# Designing a minibinder for a DUF600 protein

The target is a DUF600 domain-containing protein from Gammaproteobacteria.

Target sequence: MEKTVDELYHEIAQGIVDAIDGEWQSAEVNFEYTGDSGEFDCVYVKEGGEQNLDFDVEFPTYKAFKAIHEITTEGGSNPWNRAKFVLERSGKFSIDFEWDQQLEDEIKANS

Starting binder: QKITIFVDTQSAEKALKRLKSRSKRPDRKKIKELTIILIIKKPEDYKKIEKIRRKLYRELKKIYPKLDIKIEYIDEALLKLLEENQ

Predicted structure:
């Protein structure tokens, strides 16, 4: 049974909630995908507006981003190699995809 | 800044090449901690995982001598089994 992108977004959000201890206002997951690896840079803002703090995501979150990539790039019409997922304390979230040509050139040069 | 990379064990050499290229990006100095998680998809890969981990650590320390580097692994087949039994 395949998951929808909406189900995968909720899995990512749940992973963020599970990963951050204490009170927070917003969290941001930055994902860079090469096809055979994924790189995460994850930061959050504490309740009270303190500076961005690091957190970690787990393997299920990586699998969710891979699945989203497979679904959203099927057919080649909407390629991306970077994604930014932002979750607010309210439960509102957004995801933005980006094609970074410099990253693609780097991947090809090292393949 | 803390960077975590998930990569299939068989792609570890490609990941090393990309991290060498990544070290030339202008934001290199912002990275304080690097974690690499090697994904084991087949049980036979256990025999070579420690050799791969040691090689990765040695080579990455040449590139990033002051960076806090951790190399861990996850057994995907075992993880799936545990998830199904919940």
């Amino acid at each position: 049974m395949e998951k929808t992108v909406d189900e995968l977004y909720h899995e990512i959000a749940q992973g963020i909630v599970d990963a951050i201890d204490g009170e927070w206002q917003s969290a941001e997951v930055n994902f860079e995908y090469t096809g055979d690896s994924g790189e995460f840079d994850c930061v959050y803002v504490k309740e009270g507006g303190e500076q961005n703090l690091d957190f970690d995501v787990e393997f299920p979150t990586y699998k969710a981003f891979k699945a989203i990539h497979e679904i959203t790039t099927e057919g080649g019409s909407n390629p991306w190699n970077r994604a930014k997922f932002v979750l607010e304390r309210s439960g509102k979230f957004s995801i933005d995809f980006e094609w970074d040509q410099q990253l693609e050139d780097e991947i090809k040069a090292n393949s | 800044q803390k960077i975590t990379i998930f990569v299939d064990t068989q792609s570890a050499e490609k990941a090393l090449k990309r991290l060498k290229s990544r070290s030339k990006r202008p934001d290199r100095k912002k990275i304080k901690e690097l974690t690499i998680i090697l994904i084991i998809k087949k049980p036979e890969d256990y025999k070579k995982i420690e050799k791969i981990r040691r090689k990765l650590y040695r080579e990455l320390k040449k590139i990033y001598p002051k960076l806090d580097i951790k190399i861990e692994y996850i057994d995907e087949a075992l993880l799936k089994l545990l998830e199904e039994n919940q």

All structures and binding outcomes here are computed from modelled interfaces, not measured.

## The binder's first strand and its neighbours

Problem: Give a verdict on the binder replacements K2→R + S21→N + I74→L: tighter, looser or the same predicted binding?

Solution: Looser. Arginine keeps the salt bridge to target D56, and leucine still meets target F59. However, the new asparagine gives up serine's contacts with target E106 and N110, and binder K14 loses its bridge to target D36, which may explain the decline.

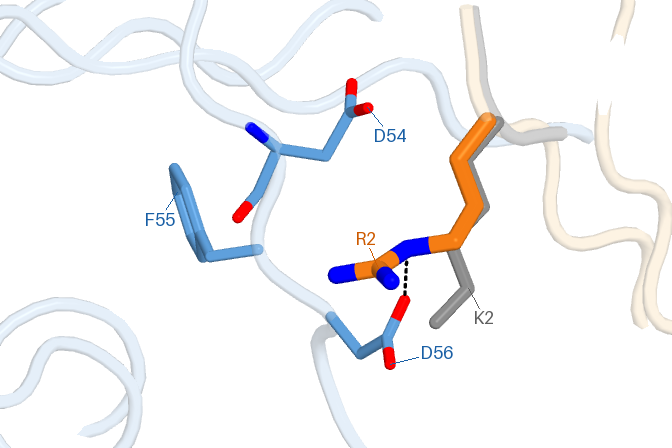
K2→R beside target D54 and D56, with the old side chain gray, the new one orange and target residues blue. Throughout, dashed lines are the polar contacts of just the one model drawn; the text follows the consensus of the predictions, so the two can differ.

Problem: Is K2→N + I3→V + I74→S predicted to disrupt association with the target?

Solution: Yes, it is disrupted. Neutral asparagine loses the salt bridge to target D56, valine no longer reaches target D41, and serine only grazes target F59. Any of these losses could contribute.

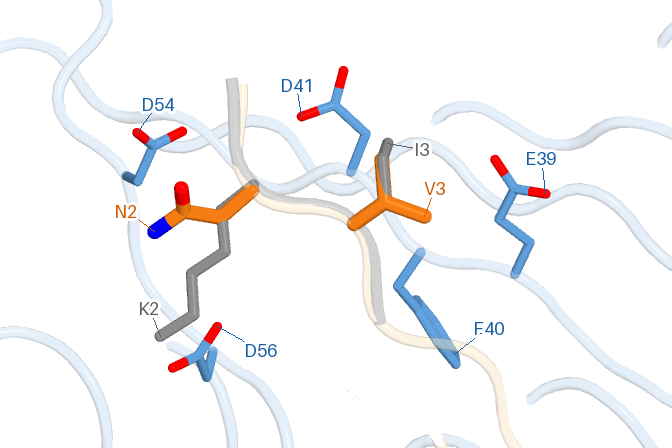
K2→N + I3→V near target E39, D41, D54 and D56.

Problem: What is the expected affinity change for the K2→R + F6→L + R22→Y + I74→P variant?

Solution: A large decrease. The variant cannot be placed reliably, so its contacts are unknown. Binder F6 had nestled among target F40, E58, F59 and Y62. Leucine may fill that site poorly, and proline may distort the binder's third strand.

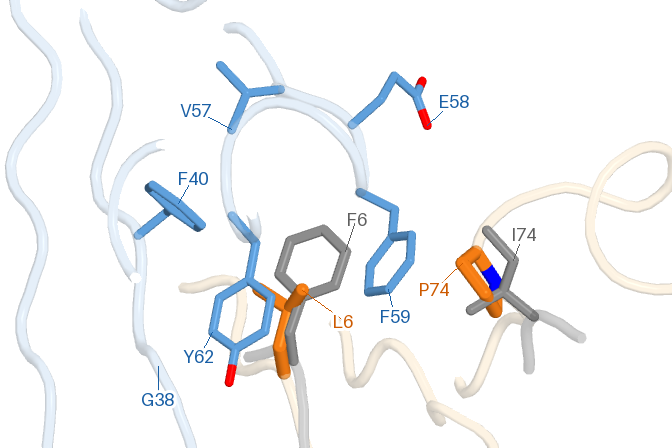
F6→L + I74→P with target F40, F59 and Y62.

## The first helix and the strand pairing

Problem: If you tried R18→M + R22→K + I74→V, what outcome for binding would you anticipate?

Solution: A predicted improvement, making this the best design so far. In the binder's first helix, position 18 trades contacts with target T34, D36 and S37 for packing against target E106, I107 and N110. Flexible, nonpolar methionine plausibly suits that helical surface. Binder K22 bridges to target E32 as well as E39, binder R28 gains a bridge to E39, and valine preserves contact with target F59. All three replacements carry forward, their separate effects unknown.

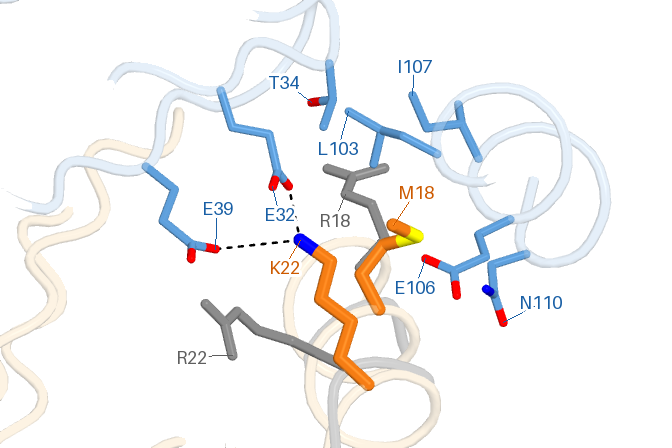
R18→M + R22→K with target E32, E39, E106, I107 and N110.

Problem: Give a verdict on Q1→H + V7→L + D8→H: tighter, looser or the same modelled binding?

Solution: Looser. Binder position 1 still hydrogen-bonds to target D41, position 7 still rests on target S37, and position 8 remains marginal. The contacts do not explain the decline.

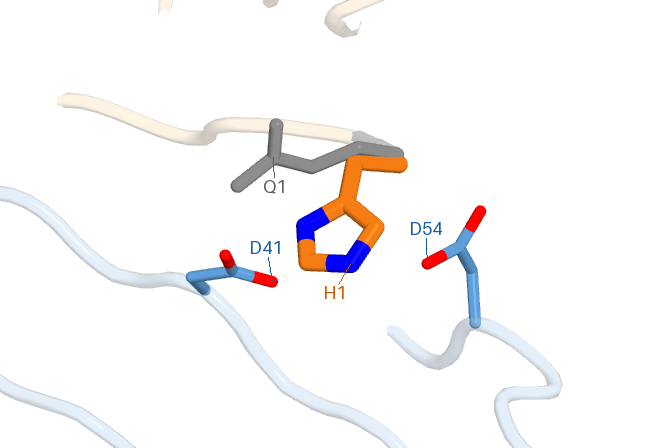
Q1→H near target D41 and D54.

Problem: Does D8→K + K14→N + M18→H + L79→F disrupt the modelled association?

Solution: Yes, it weakens. Binder K8 gains a backbone hydrogen bond and a salt bridge with target D36, and the new phenylalanine extends to target P60 and K63. Losses in the first helix may outweigh this: position 14 drops its bridge to target D36, and the more polar histidine loses target E106.

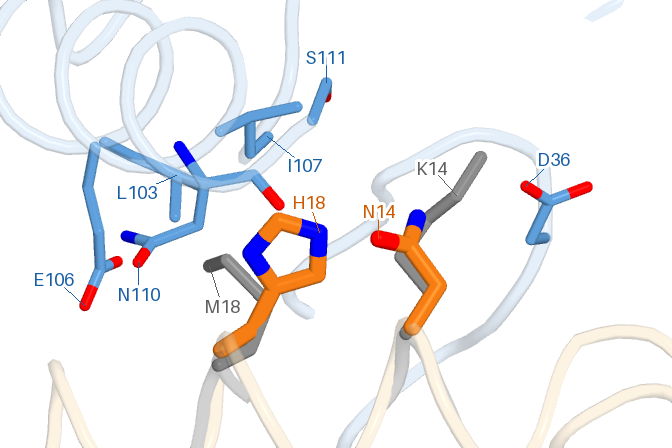
M18→H + K14→N near target D36, E106, I107 and N110.

Problem: What affinity change is expected for T4→L + F6→T + V74→S?

Solution: A large decrease, with no dependable bound arrangement. Binder positions 4 and 6 had paired backbone to backbone with target F40 and G38. Losing the aromatic ring beside that pairing is a plausible cause, though it is not tested alone.

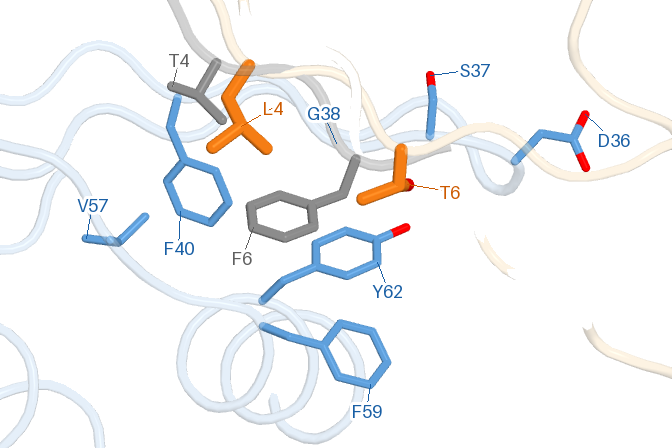
F6→T + T4→L laid onto the earlier design's pose, near target G38, F40, F59 and Y62.

Problem: What would you anticipate for binding if you tried K2→R + T4→K + V74→S?

Solution: Essentially no predicted change, so the variant is not kept. Binder K4 retains the backbone pairing while reaching target D56, V57 and E58, the last through a salt bridge. Serine nearly loses contact with target F59, so gains and losses may cancel.

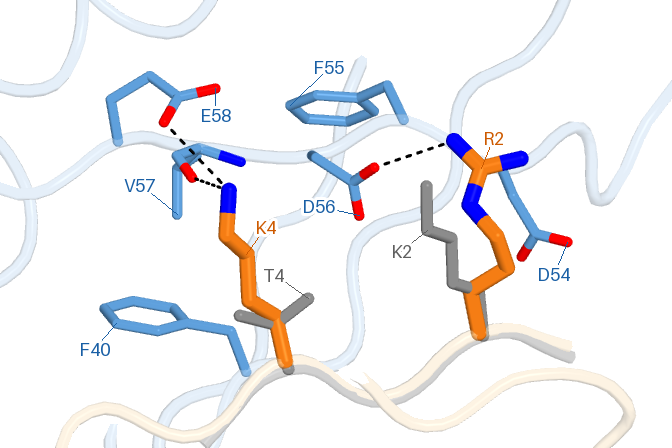
K2→R + T4→K with target F40, D54, D56 and E58.

## Around the target's D36 and E39

Problem: Is predicted binding tighter, looser or the same with D8→R + R28→P + E76→R + E83→Q?

Solution: Looser. Binder R8 gains a salt bridge to target D36, and binder R76 still lies against target F59. Proline, however, removes the bridge to target E39 and may unsettle the binder's second helix. Binder R25 also loses its bridge to target E106.

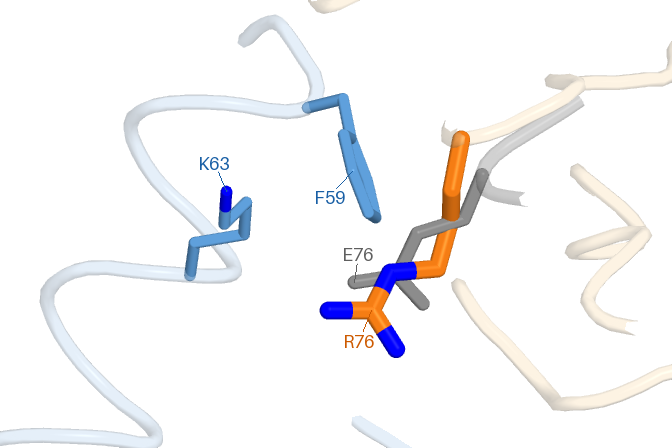
E76→R near target F59 and K63.

Problem: Is D8→E + R25→S + R28→I expected to disrupt association?

Solution: Yes, it is disrupted. Glutamate gains a backbone hydrogen bond to target D36, but removing both arginines sacrifices bridges to target E106 and E39. That may cost more than is saved by ending binder R25's proximity to the like-charged target R82.

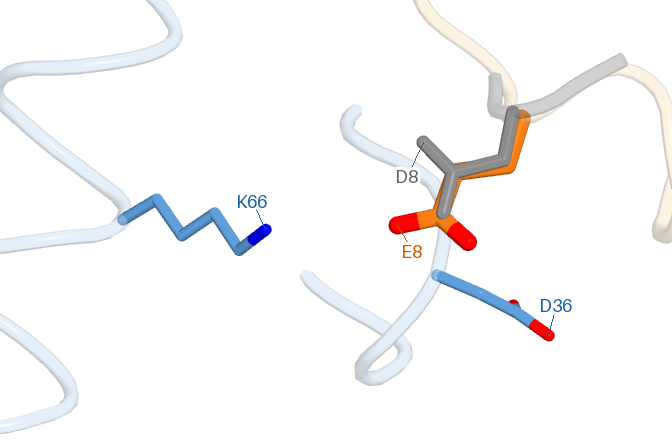
D8→E with target D36 and K66.

Problem: What is the expected affinity change for S11→A + K14→R + A15→L + R28→W?

Solution: An increase, and the variant becomes the best design so far. Binder R14 keeps the bridge to target D36 and also reaches target N110, while alanine maintains contact with D36. Tryptophan lays its broad ring against target E39 in place of a salt bridge. Binder D8 and M18 gain packing against target D36 and T34, respectively. Leucine has no lasting target contact, so any contribution is probably indirect. All four replacements carry forward, with none singled out.

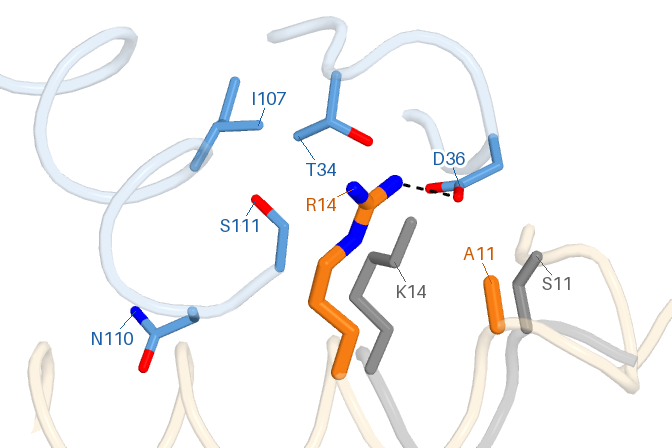
K14→R + S11→A near target T34, D36 and N110.

## The binder's N-terminal strand and the target's F59 patch

Problem: If you tried Q1→M + S21→E + E76→Y, how would you expect binding to respond?

Solution: With essentially no change, and the variant is set aside. Binder positions 1 and 21 hardly engage the target before or after. In the fourth helix, tyrosine touches target K63 as well as F59, with no net benefit in this combination.

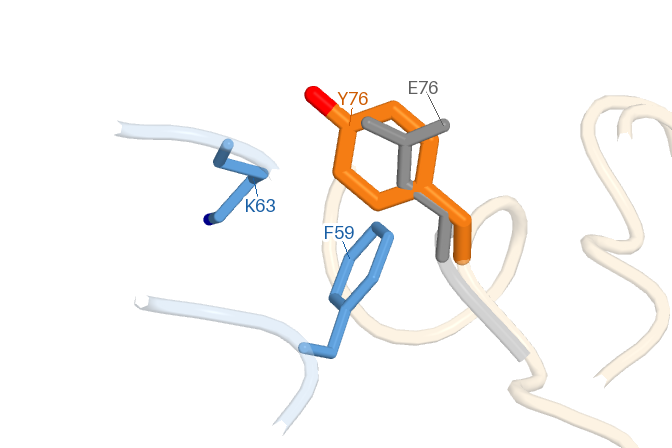
E76→Y beside target F59 and K63.

Problem: Give a verdict on K2→G + I5→V + A11→L: tighter, looser or the same predicted binding?

Solution: Much looser. Glycine forfeits the salt bridge to target D56 and may make the first strand too flexible. Valine and leucine maintain contact with target E39 and D36, but binder D8 loses its hold on D36, and binder R14 leaves target N110. Crowding by the larger leucine is one possible reason.

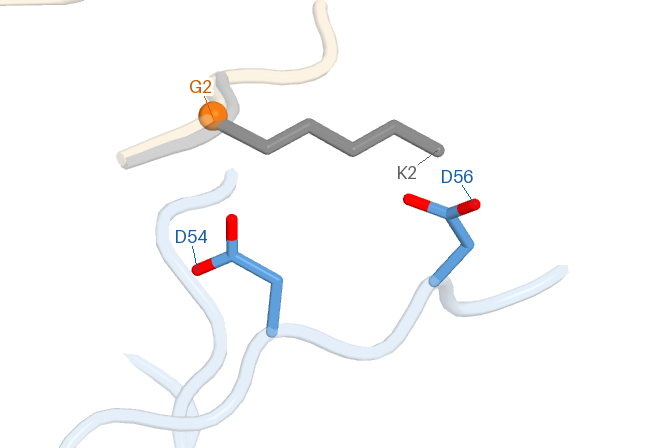
K2→G near target D54 and D56.

Problem: Does K2→R + F6→Q + K17→R + E76→M disrupt the predicted association?

Solution: Yes, severely. No trustworthy complex emerges, leaving the new contacts unknown. Polar glutamine is probably a poor substitute for phenylalanine among the rings of target F40, F59 and Y62, although the other replacements may contribute.

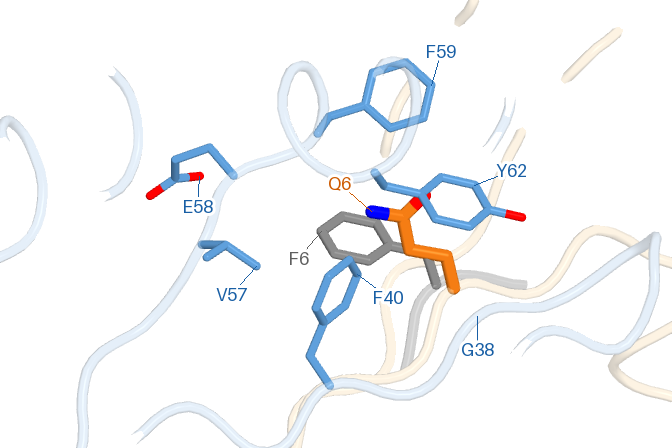
F6→Q laid onto the earlier design's pose, among target F40, F59 and Y62.

Problem: What affinity change is expected for K2→I + F6→Y + K17→S + M18→N?

Solution: A large decrease. Tyrosine preserves the aromatic contacts and hydrogen-bonds to the backbone of target V57 and F59, so it need not be the cause. Isoleucine loses the bridge to target D56, and asparagine exchanges methionine's packing against target T34, I107 and N110 for a hydrogen bond to N110.

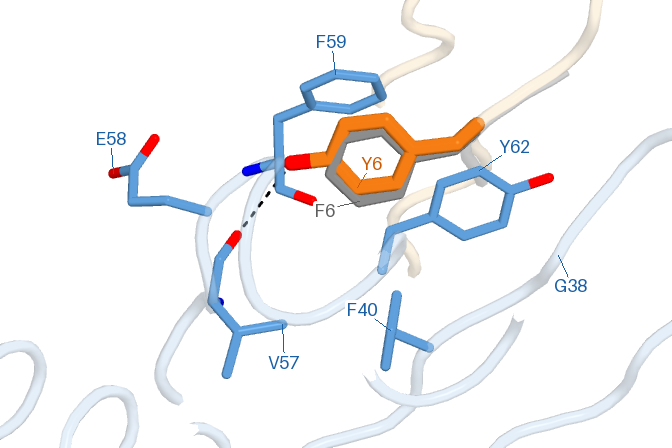
F6→Y with target F40, V57, F59 and Y62.

Problem: What binding outcome would you anticipate from Q1→Y + I3→L + T4→K + I5→H?

Solution: A predicted decline. Lysine again bridges to target E58, and histidine adds a hydrogen bond to target E39. However, binder W28 loses its packing against E39, and binder E33 approaches the like-charged target D56. These indirect changes may outweigh the new bonds.

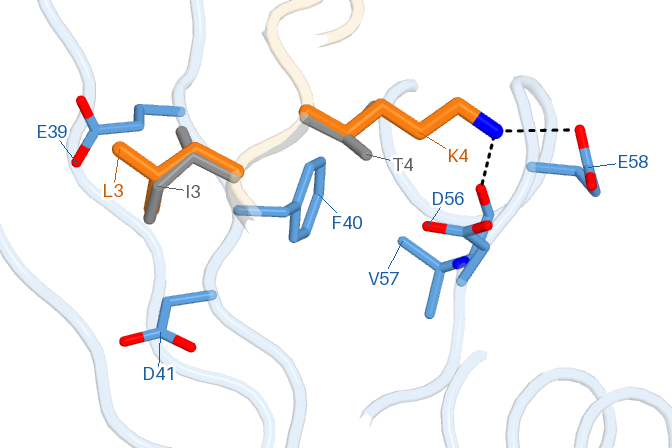
T4→K + I3→L near target E39, D41, D56 and E58.

Problem: Is modelled binding tighter, looser or the same with Q1→M + L67→V + E76→Y?

Solution: Much looser. Methionine and tyrosine add packing against target D41 and K63, yet binder D8 loses its backbone pairing with target D36, and binder R14 leaves target N110. Both Q1→M and E76→Y appeared in a neutral variant, which casts suspicion on L67→V. That loop position makes no stable target contact and may instead support the binder's fold.

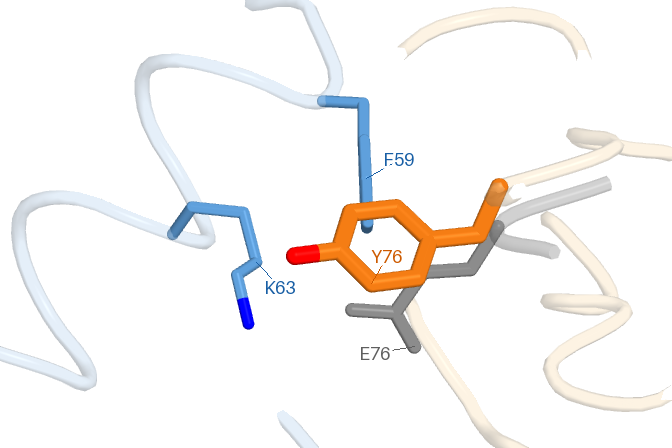
E76→Y with target F59 and K63.

## What the target wants from a binder

The best design overall carries S11→A + K14→R + A15→L + R18→M + R22→K + R28→W + I74→V.

Final sequence: QKITIFVDTQAAERLLKMLKSKSKRPDWKKIKELTIILIIKKPEDYKKIEKIRRKLYRELKKIYPKLDIKIEYVDEALLKLLEENQ

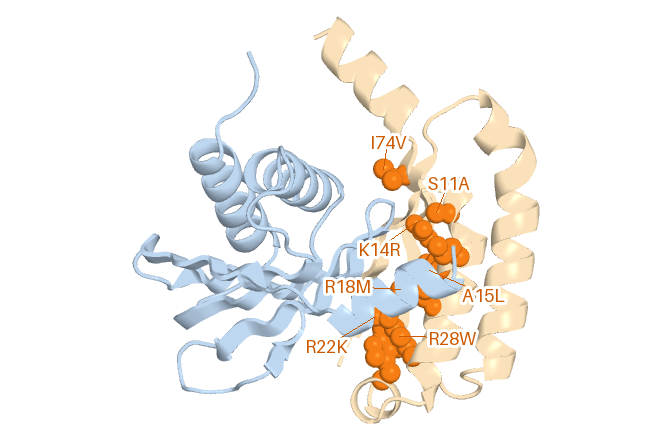
The final complex, with the target pale blue, the binder pale orange and the side chains that differ from the start as orange spheres.

The predictions favor a binder strand whose positions 4, 6 and 8 pair with the backbone of target F40, G38 and D36. Phenylalanine at binder position 6 sits among target F40, F59 and Y62, while nonpolar binder I39, V74 and L79 surround F59.

They also favor positive side chains facing the target's acids: binder position 2 opposite D56, 14 opposite D36, and 22 opposite E32 and E39. Packing serves elsewhere, with binder M18 against target T34, I107 and N110, and binder W28 against target E39.

The predictions argue against replacing binder F6, removing the charge at position 2, making position 18 polar, or putting proline in a strand or helix, although each was tried only alongside other replacements. Even binder L67, with no lasting target contact, deserves caution, and a new hydrogen bond or salt bridge is best avoided if it costs established contacts.